The target is the major tail protein from environmental samples.

Target sequence: MAKQSGLGDYIAVDDSGGTVRDISDNITSVEFGNTQNLLDSTTISKSAMERLIGLGDVSWSLSGVFDAASNKSHDVFKTKSGTRTVTYSIGGNTSGNPTVSTECLVGEYNVSRGTDGAATWSVTMALQSGTVATWGTV

Starting binder sequence: SERARLLAIARAIVRYLAPNATLEEERFKEEDGRPVVEVPIRERPDVRNQVRFDGDRWSFRREPPPN

A model of the two together, with the target as the first chain:
């Protein structure tokens, strides 16, 4: 475990040049969404869950503390061009943990500064058309 | 019921995403008229886990609690 944000999760995103950048310590909030139809059953098998999570359109909303250092969140998101591999593993990049990987385009990237002077950032990303989320283990 | 269904779906999502976690009792609420299920994890009480529902869509969110 190289580092820990407040969440303890691993989040890596390709920069505009295609290099994987670990931005886990820049992240305070992660949300990913899916458009797959919900199942009717109150009991869901592991394989049904994998289909539920892996077959729909995926979008991301990430936010955190602004970091202008090389290869950190600002460097990754300031240039919006190109597709990005987004990799997320709850609980860190430890062997055996679930992981999801998606090919995305960057939507909005915003930086705000509050009245206390603290800078935060947020980004949205959406699955590239014609691709699907891939679930696995680290 | 629809509430019971959404609670079950949310628990299943979090159990899949965090298979080693001890899940506490789910809490159902609404935000902006949309169902949200909070699924606490005993090992990380400092992190909120929420499954949010919007028609056919759902999202999973992890964040610290608000101050």

Every structure we discuss, and every gain, loss or tie in binding, is a computational estimate rather than a measurement.

## A18V/N20R

We begin in a binder loop, where A18 grazes the target's I90 and N20 has no steady partner. Think of A18V/N20R as a predicted upgrade to binding. V18 still only brushes I90, while R20 hydrogen-bonds to target N97. Arginine's reach may help, though we cannot separate the two substitutions. This variant becomes the template, the design we build on and compare against.

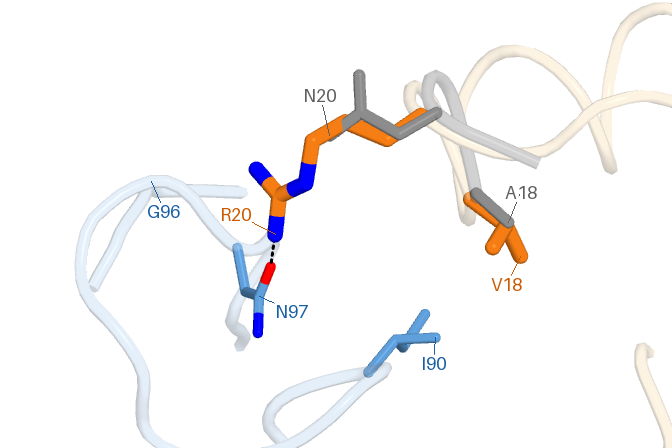
A18V/N20R is shown with old side chains in gray, new ones in orange, and target I90, G96 and N97 in blue. Each close-up shows one of several predicted models, with close polar atoms joined by dashes; the text follows the consensus of the predictions, so the two can differ.

## Y16E/F53K

Y16, on the binder's first helix, rests against target M49, I53 and W135, and F53, on strand 3, meets target L38. With Y16E/F53K, predicted binding improves. E16 keeps M49 and I53, K53 keeps L38, and binder W58 gains a hydrogen bond to target N34. The carbon stems of these charged residues may supply enough packing without rings. Both join the template.

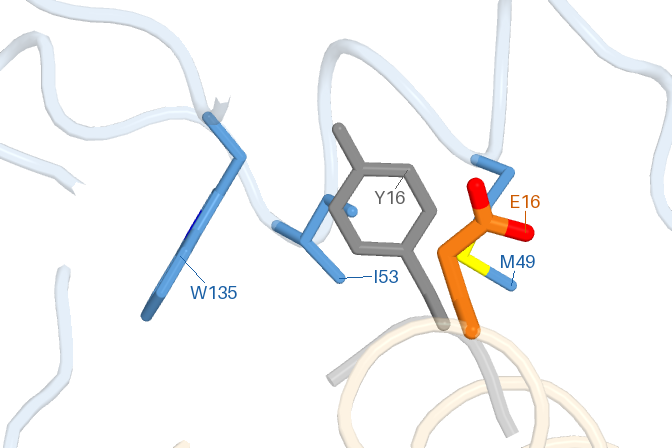
Y16E is shown beside target M49, I53 and W135.

## S59T/F60I

On binder strand 4, S59 hydrogen-bonds to target E31, and F60 meets target F32 through both packing and backbone pairing. Scoring S59T/F60I suggests far poorer binding. Those contacts survive, and T59 adds target F32 and G33, but binder P19, K53 and W58 each lose an interaction. Perhaps adjacent beta-branched residues shift how the strand sits. We keep the template.

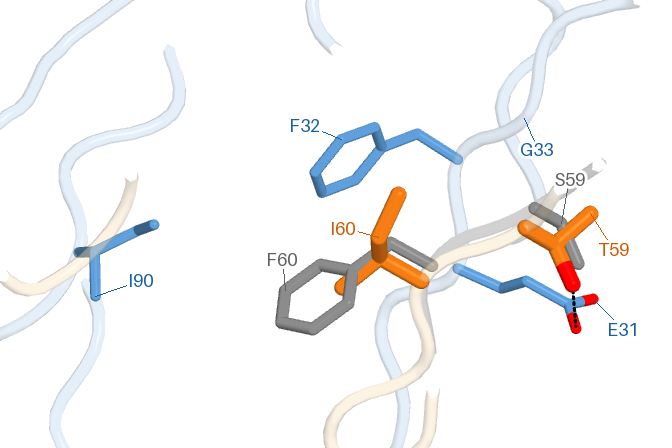
S59T/F60I appears with target E31, F32, G33 and I90.

## R62D

Further along that strand, R62 forms a salt bridge with target D9, hydrogen-bonds to the backbones of target L7 and V30, and touches target I90. We try R62D, and modelled binding drops steeply. No reliable placement of the binder emerges, so we have no new contacts to read. A short, negative side chain probably both forfeits the salt bridge and repels D9. The template keeps R62.

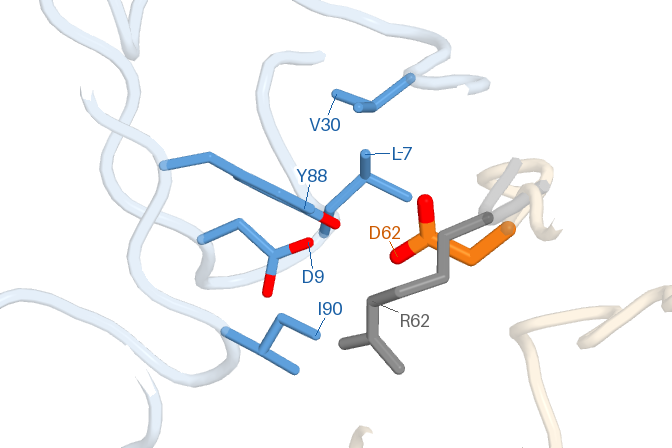
R62D is laid onto the earlier design's pose, beside target L7, D9, V30, Y88 and I90.

## R5F/S59L

The binder's helical R5 contacts target D40 and bonds to its backbone, while binder S59 hydrogen-bonds to target E31. Think of R5F/S59L as a downgrade to computed binding. F5 lies against target T42, and L59 against target E31 and G33. Neither new side chain can hydrogen-bond, which plausibly costs more than the packing returns. We carry neither forward.

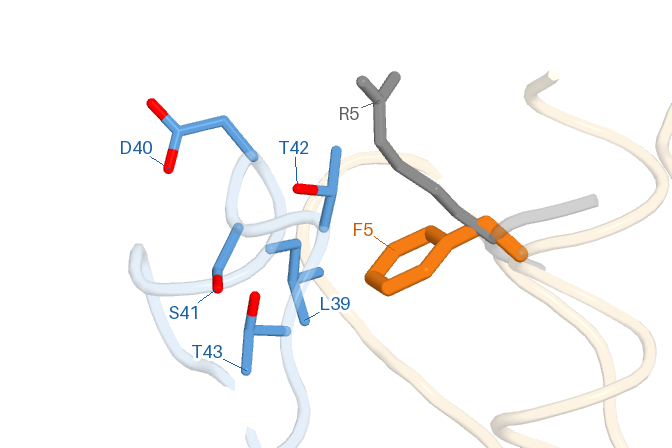
R5F is shown near target L39, D40, S41, T42 and T43.

## W58F/P66S

W58, on binder strand 4, nestles among target F32, N34, Q36, L38, L52 and I53, with hydrogen bonds to N34 and the L52 backbone. Binder loop residue P66 has no lasting contact. The predicted consequence of W58F/P66S is that binding worsens. F58 retains backbone pairing with N34 but otherwise meets only target S41. Losing the broad indole ring and its hydrogen-bond donor is the likelier cause, though it is not isolated. The template stands.

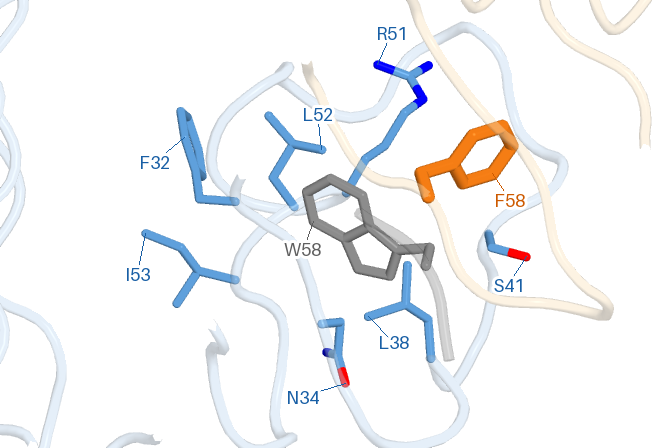
W58F appears among target F32, N34, L38, S41, R51, L52 and I53.

## P19Y/R62H

Binder P19 leans from its loop onto target P98, and binder R62 engages target L7, D9, V30 and I90. Scoring P19Y/R62H suggests much poorer binding. The complex is too uncertain to interpret. Histidine, shorter than arginine and mostly neutral, is probably a weak partner for D9, but the bulky tyrosine could also interfere. We set this variant aside.

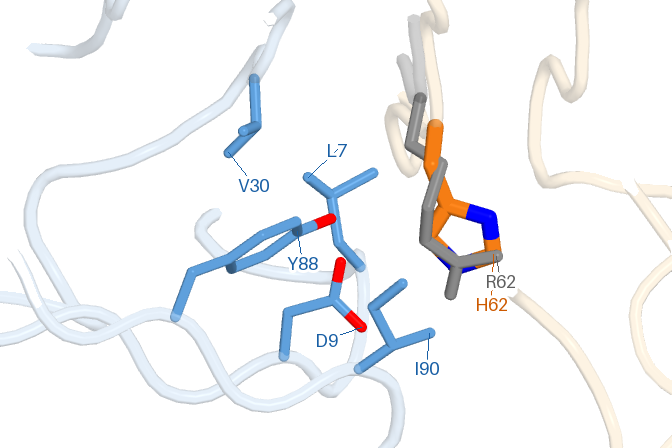
R62H is overlaid on the earlier design's pose, with target L7, D9, V30, Y88 and I90.

## I9L/L17Y

Back on the binder helix, I9 touches target L38 and I44, and L17 touches target I90 and W135. We try I9L/L17Y, and binding falls sharply in the model. L9 keeps only I44. Y17 adds target I53, yet binder I13 loses target L52 and binder E16 loses target M49. The larger ring may nudge the helix out of place, or the reshaped position 9 may loosen it. The template is unchanged.

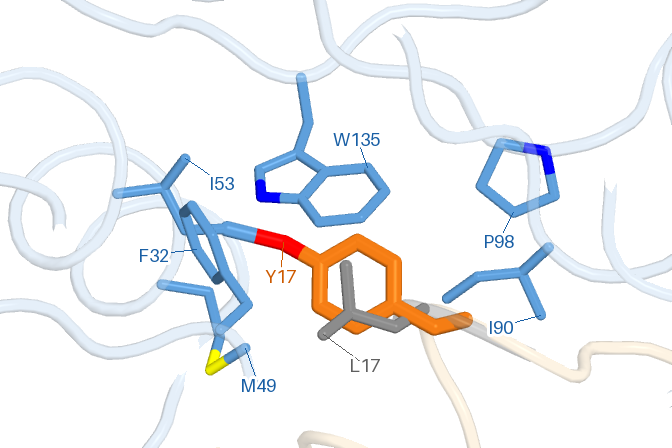
L17Y is shown among target F32, M49, I53, I90, P98 and W135.

## D56K

D56, in the binder loop before strand 4, pairs its backbone with target Q36. Think of D56K as an expected upgrade to binding. K56 makes the same backbone bond, and contacts elsewhere are both gained and lost, so they offer no clear explanation. One possibility is that a positive charge better suits a target that is acidic overall. K56 enters the template.

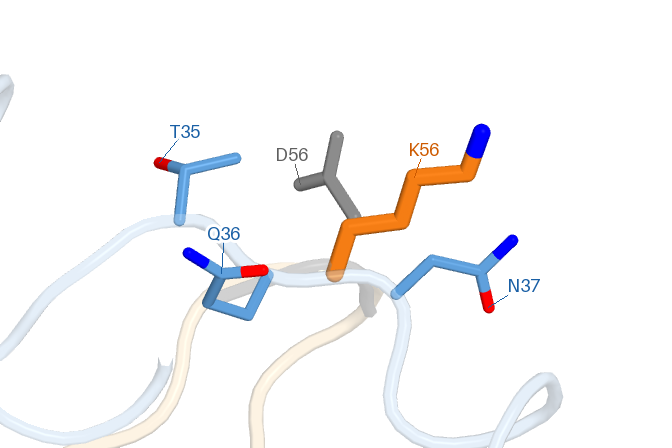
D56K appears beside target T35, Q36 and N37.

## I13A/E16Y

In the binder helix, I13 sits against target M49, L52 and I53, with E16 also touching M49. For I13A/E16Y, predicted binding worsens greatly. A13 only skims M49 and I53, while Y16 reaches target M49, E50 and I53. Alanine likely leaves this hydrophobic patch underfilled, although restoring tyrosine also undoes part of an earlier favorable pair. Neither substitution is kept.

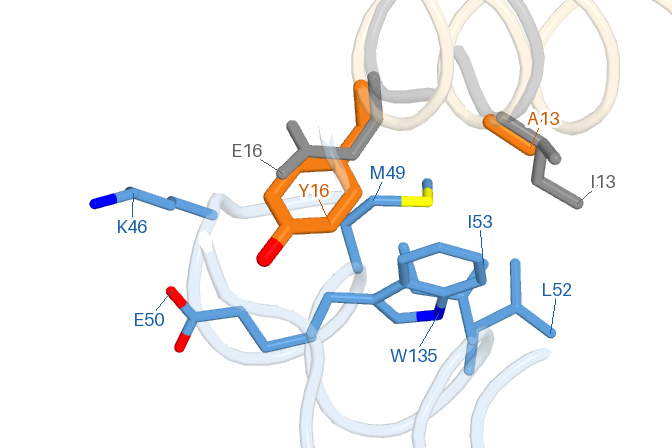
I13A/E16Y is shown with target K46, M49, E50, L52, I53 and W135.

## V18A/K56D

Now two binder loop positions return to their starting residues: V18, which brushes target I90, and K56, which pairs with the backbone of target Q36. Scoring V18A/K56D suggests far weaker binding. A18 has no steady contact, D56 keeps Q36 and adds target T35, and binder W58 loses interactions with target N34, L52 and I53. Since D56K helped by itself, reversing it probably explains some of the loss, and the smaller alanine may add to it. We retain V18 and K56.

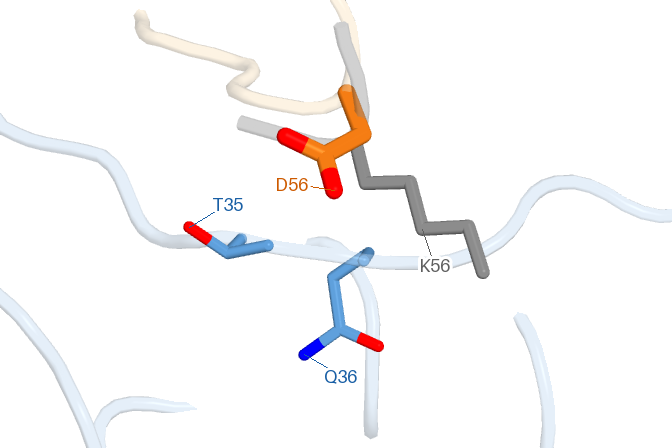
K56D appears next to target T35 and Q36.

## R20L/R44Y

Here we change two arginines in binder loops. R20 hydrogen-bonds to target N97, and R44 to the backbone of target G6 and L7. We try R20L/R44Y, and computed binding drops. L20 just grazes target G96, while Y44 settles against target I90 and G91. These sites seem to prefer long hydrogen-bond donors, though either substitution could dominate. Both arginines stay.

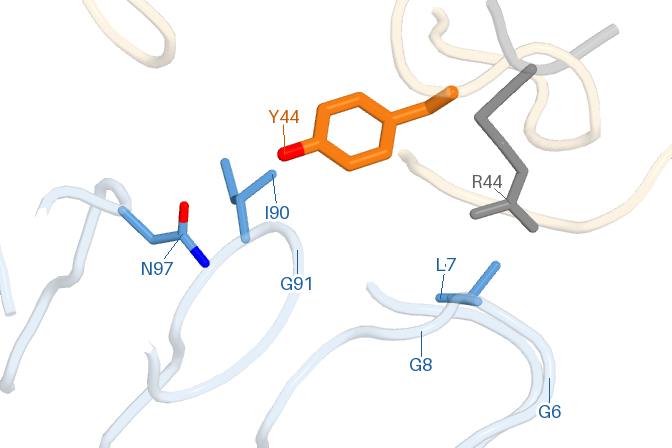
R44Y is shown with target G6, L7, G8, I90, G91 and N97.

## R61E/R62K

On binder strand 4, R61 forms a salt bridge with target E31, as R62 does with target D9. The modelled consequence of R61E/R62K is much worse binding, with no trustworthy arrangement of the complex. Glutamate may repel E31, and lysine, although positive, lacks arginine's flat, branched hydrogen-bonding group. We cannot tell whether lysine alone would be tolerated. The template stays as it is.

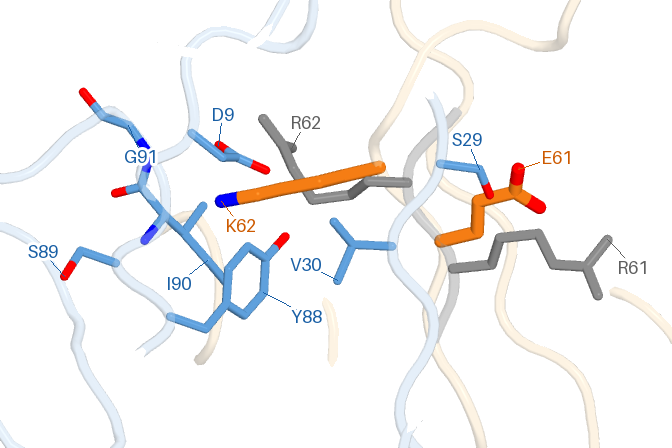
R61E/R62K is laid onto the earlier design's pose, near target D9, S29, V30, Y88, S89, I90 and G91.

## R5E/L17I

At opposite ends of the binder helix, R5 touches target L39 and T42, and L17 fits among target F32, I53, I90 and W135. Think of R5E/L17I as a large predicted downgrade. E5 has no stable partner, and I17 contacts only target M49 and I90. An acid near target D40 may be unwelcome, and isoleucine's earlier branch may fit the hydrophobic site less well. We adopt neither.

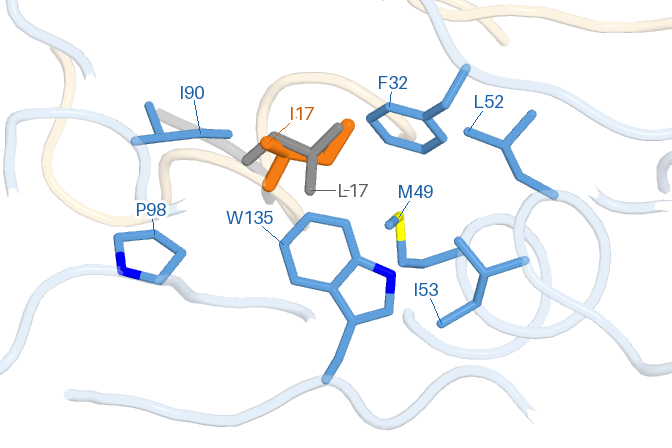
L17I appears among target F32, M49, L52, I53, I90, P98 and W135.

## A12Q/P64L

The binder's helical A12 makes only glancing contact with target I44 and M49, as does P64, on strand 4, with target L7 and T28. Scoring A12Q/P64L suggests better binding. Q12 hydrogen-bonds to the backbone of target T42 and I44. L64 touches target G6 and pairs its backbone with T28. Replacing proline frees a backbone NH and may let the strand pairing extend, although the glutamine could matter as much. Both go into the template.

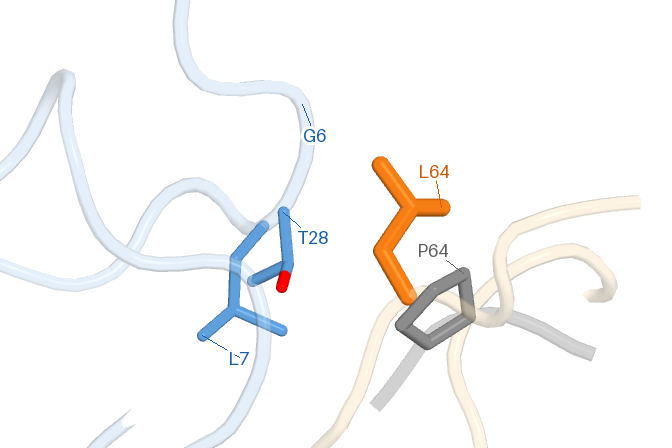
P64L is shown beside target G6, L7 and T28.

## E26P/R62M

Binder loop residue E26 makes no consistent contact, whereas binder R62 holds target D9, V30 and I90. We try E26P/R62M, and predicted binding falls a long way. P26 still has no partner. M62 preserves the V30 backbone bond and touches target L7, but the salt bridge is gone. Length without charge appears insufficient, though proline could also strain its loop. We stay with the template.

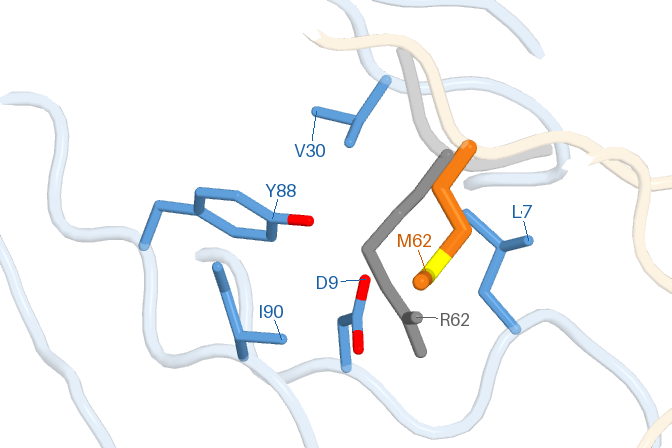
R62M appears with target L7, D9, V30, Y88 and I90.

## I13M/E63K

I13 on the binder helix covers target M49, L52 and I53, and E63 on strand 4 lies against target S29. Think of I13M/E63K as roughly neutral for predicted binding. M13 covers the same patch, while K63 only brushes target T28 and S29. Position 13 seems to accept another sizeable hydrophobic residue, and position 63 may matter little, unless opposing effects cancel. Without a clear gain, the template remains.

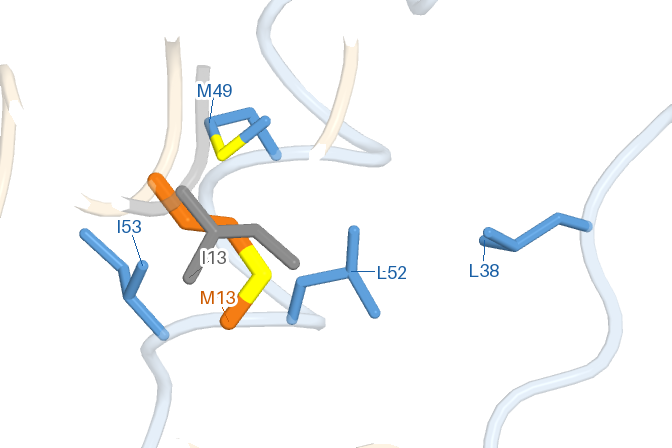
I13M is shown against target L38, M49, L52 and I53.

## L17T/R62H

The binder's helical L17 meets target I90 and W135, and its strand residue R62 forms the salt bridge to target D9. With L17T/R62H, computed binding worsens markedly. T17 keeps I90 but loses W135. H62 retains backbone pairing with target V30, touches target L7 and hydrogen-bonds to D9. That bond is probably a poor replacement for a salt bridge, and the small, polar threonine may compound the loss. Neither is carried forward.

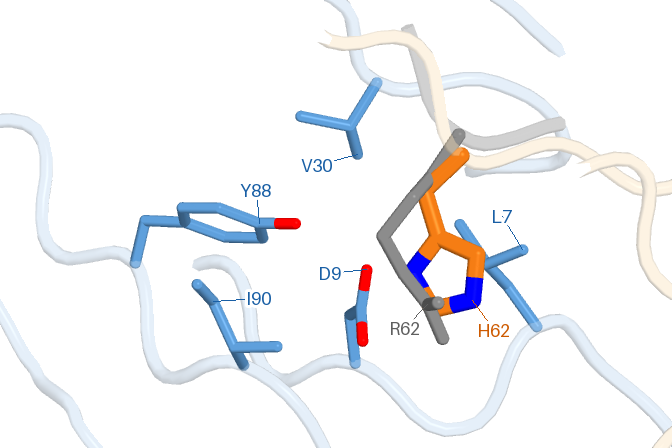
R62H appears beside target L7, D9, V30, Y88 and I90.

## The design and its interface

Our best design carries A12Q/Y16E/A18V/N20R/F53K/D56K/P64L. It is predicted to bind far better than the starting binder, and its interface is modelled with confidence.

Final binder sequence: SERARLLAIARQIVRELVPRATLEEERFKEEDGRPVVEVPIRERPDVRNQVRKDGKRWSFRRELPPN

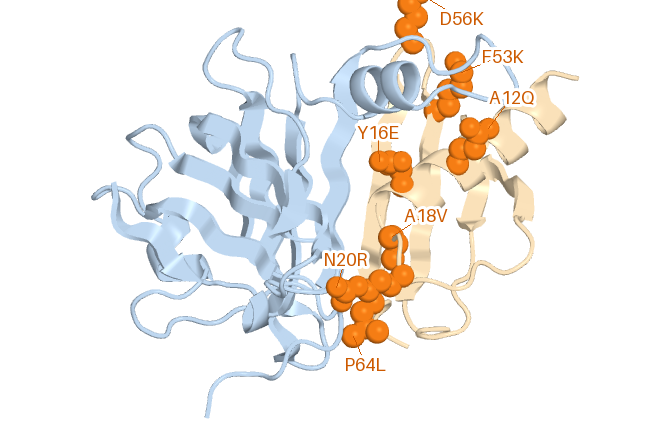
The whole final complex shows the target in pale blue and the binder in pale orange, with side chains that differ from the start as orange spheres.

So what does this target want? The predictions favor a binder whose backbone, at positions 56, 58, 60, 62 and 64, pairs with target Q36, N34, F32, V30 and T28. Along that stretch, the clearest preferences are arginine at 62, facing target D9, and lysine over aspartate at 56, since each was changed alone. Paired substitutions also point to a broad tryptophan at 58, serine and arginine at 59 and 61 beside target E31, phenylalanine at 60, and a residue at 64 that can continue the backbone pairing.

On the binder helix, the predictions favor well-fitted hydrophobic side chains: I9 against target L38, isoleucine or methionine at 13 against target M49, L52 and I53, and L17 against target I90 and W135. Around these, they favor long hydrogen-bond donors such as binder R5, Q12, R20 and R44.

They disfavor replacing binder R62, placing acids opposite target D9 or E31, shrinking binder positions 13 or 58, reshaping position 17, and trading hydrogen bonds for hydrophobic bulk. Most of those warnings come from paired substitutions, so each residue's share remains an inference.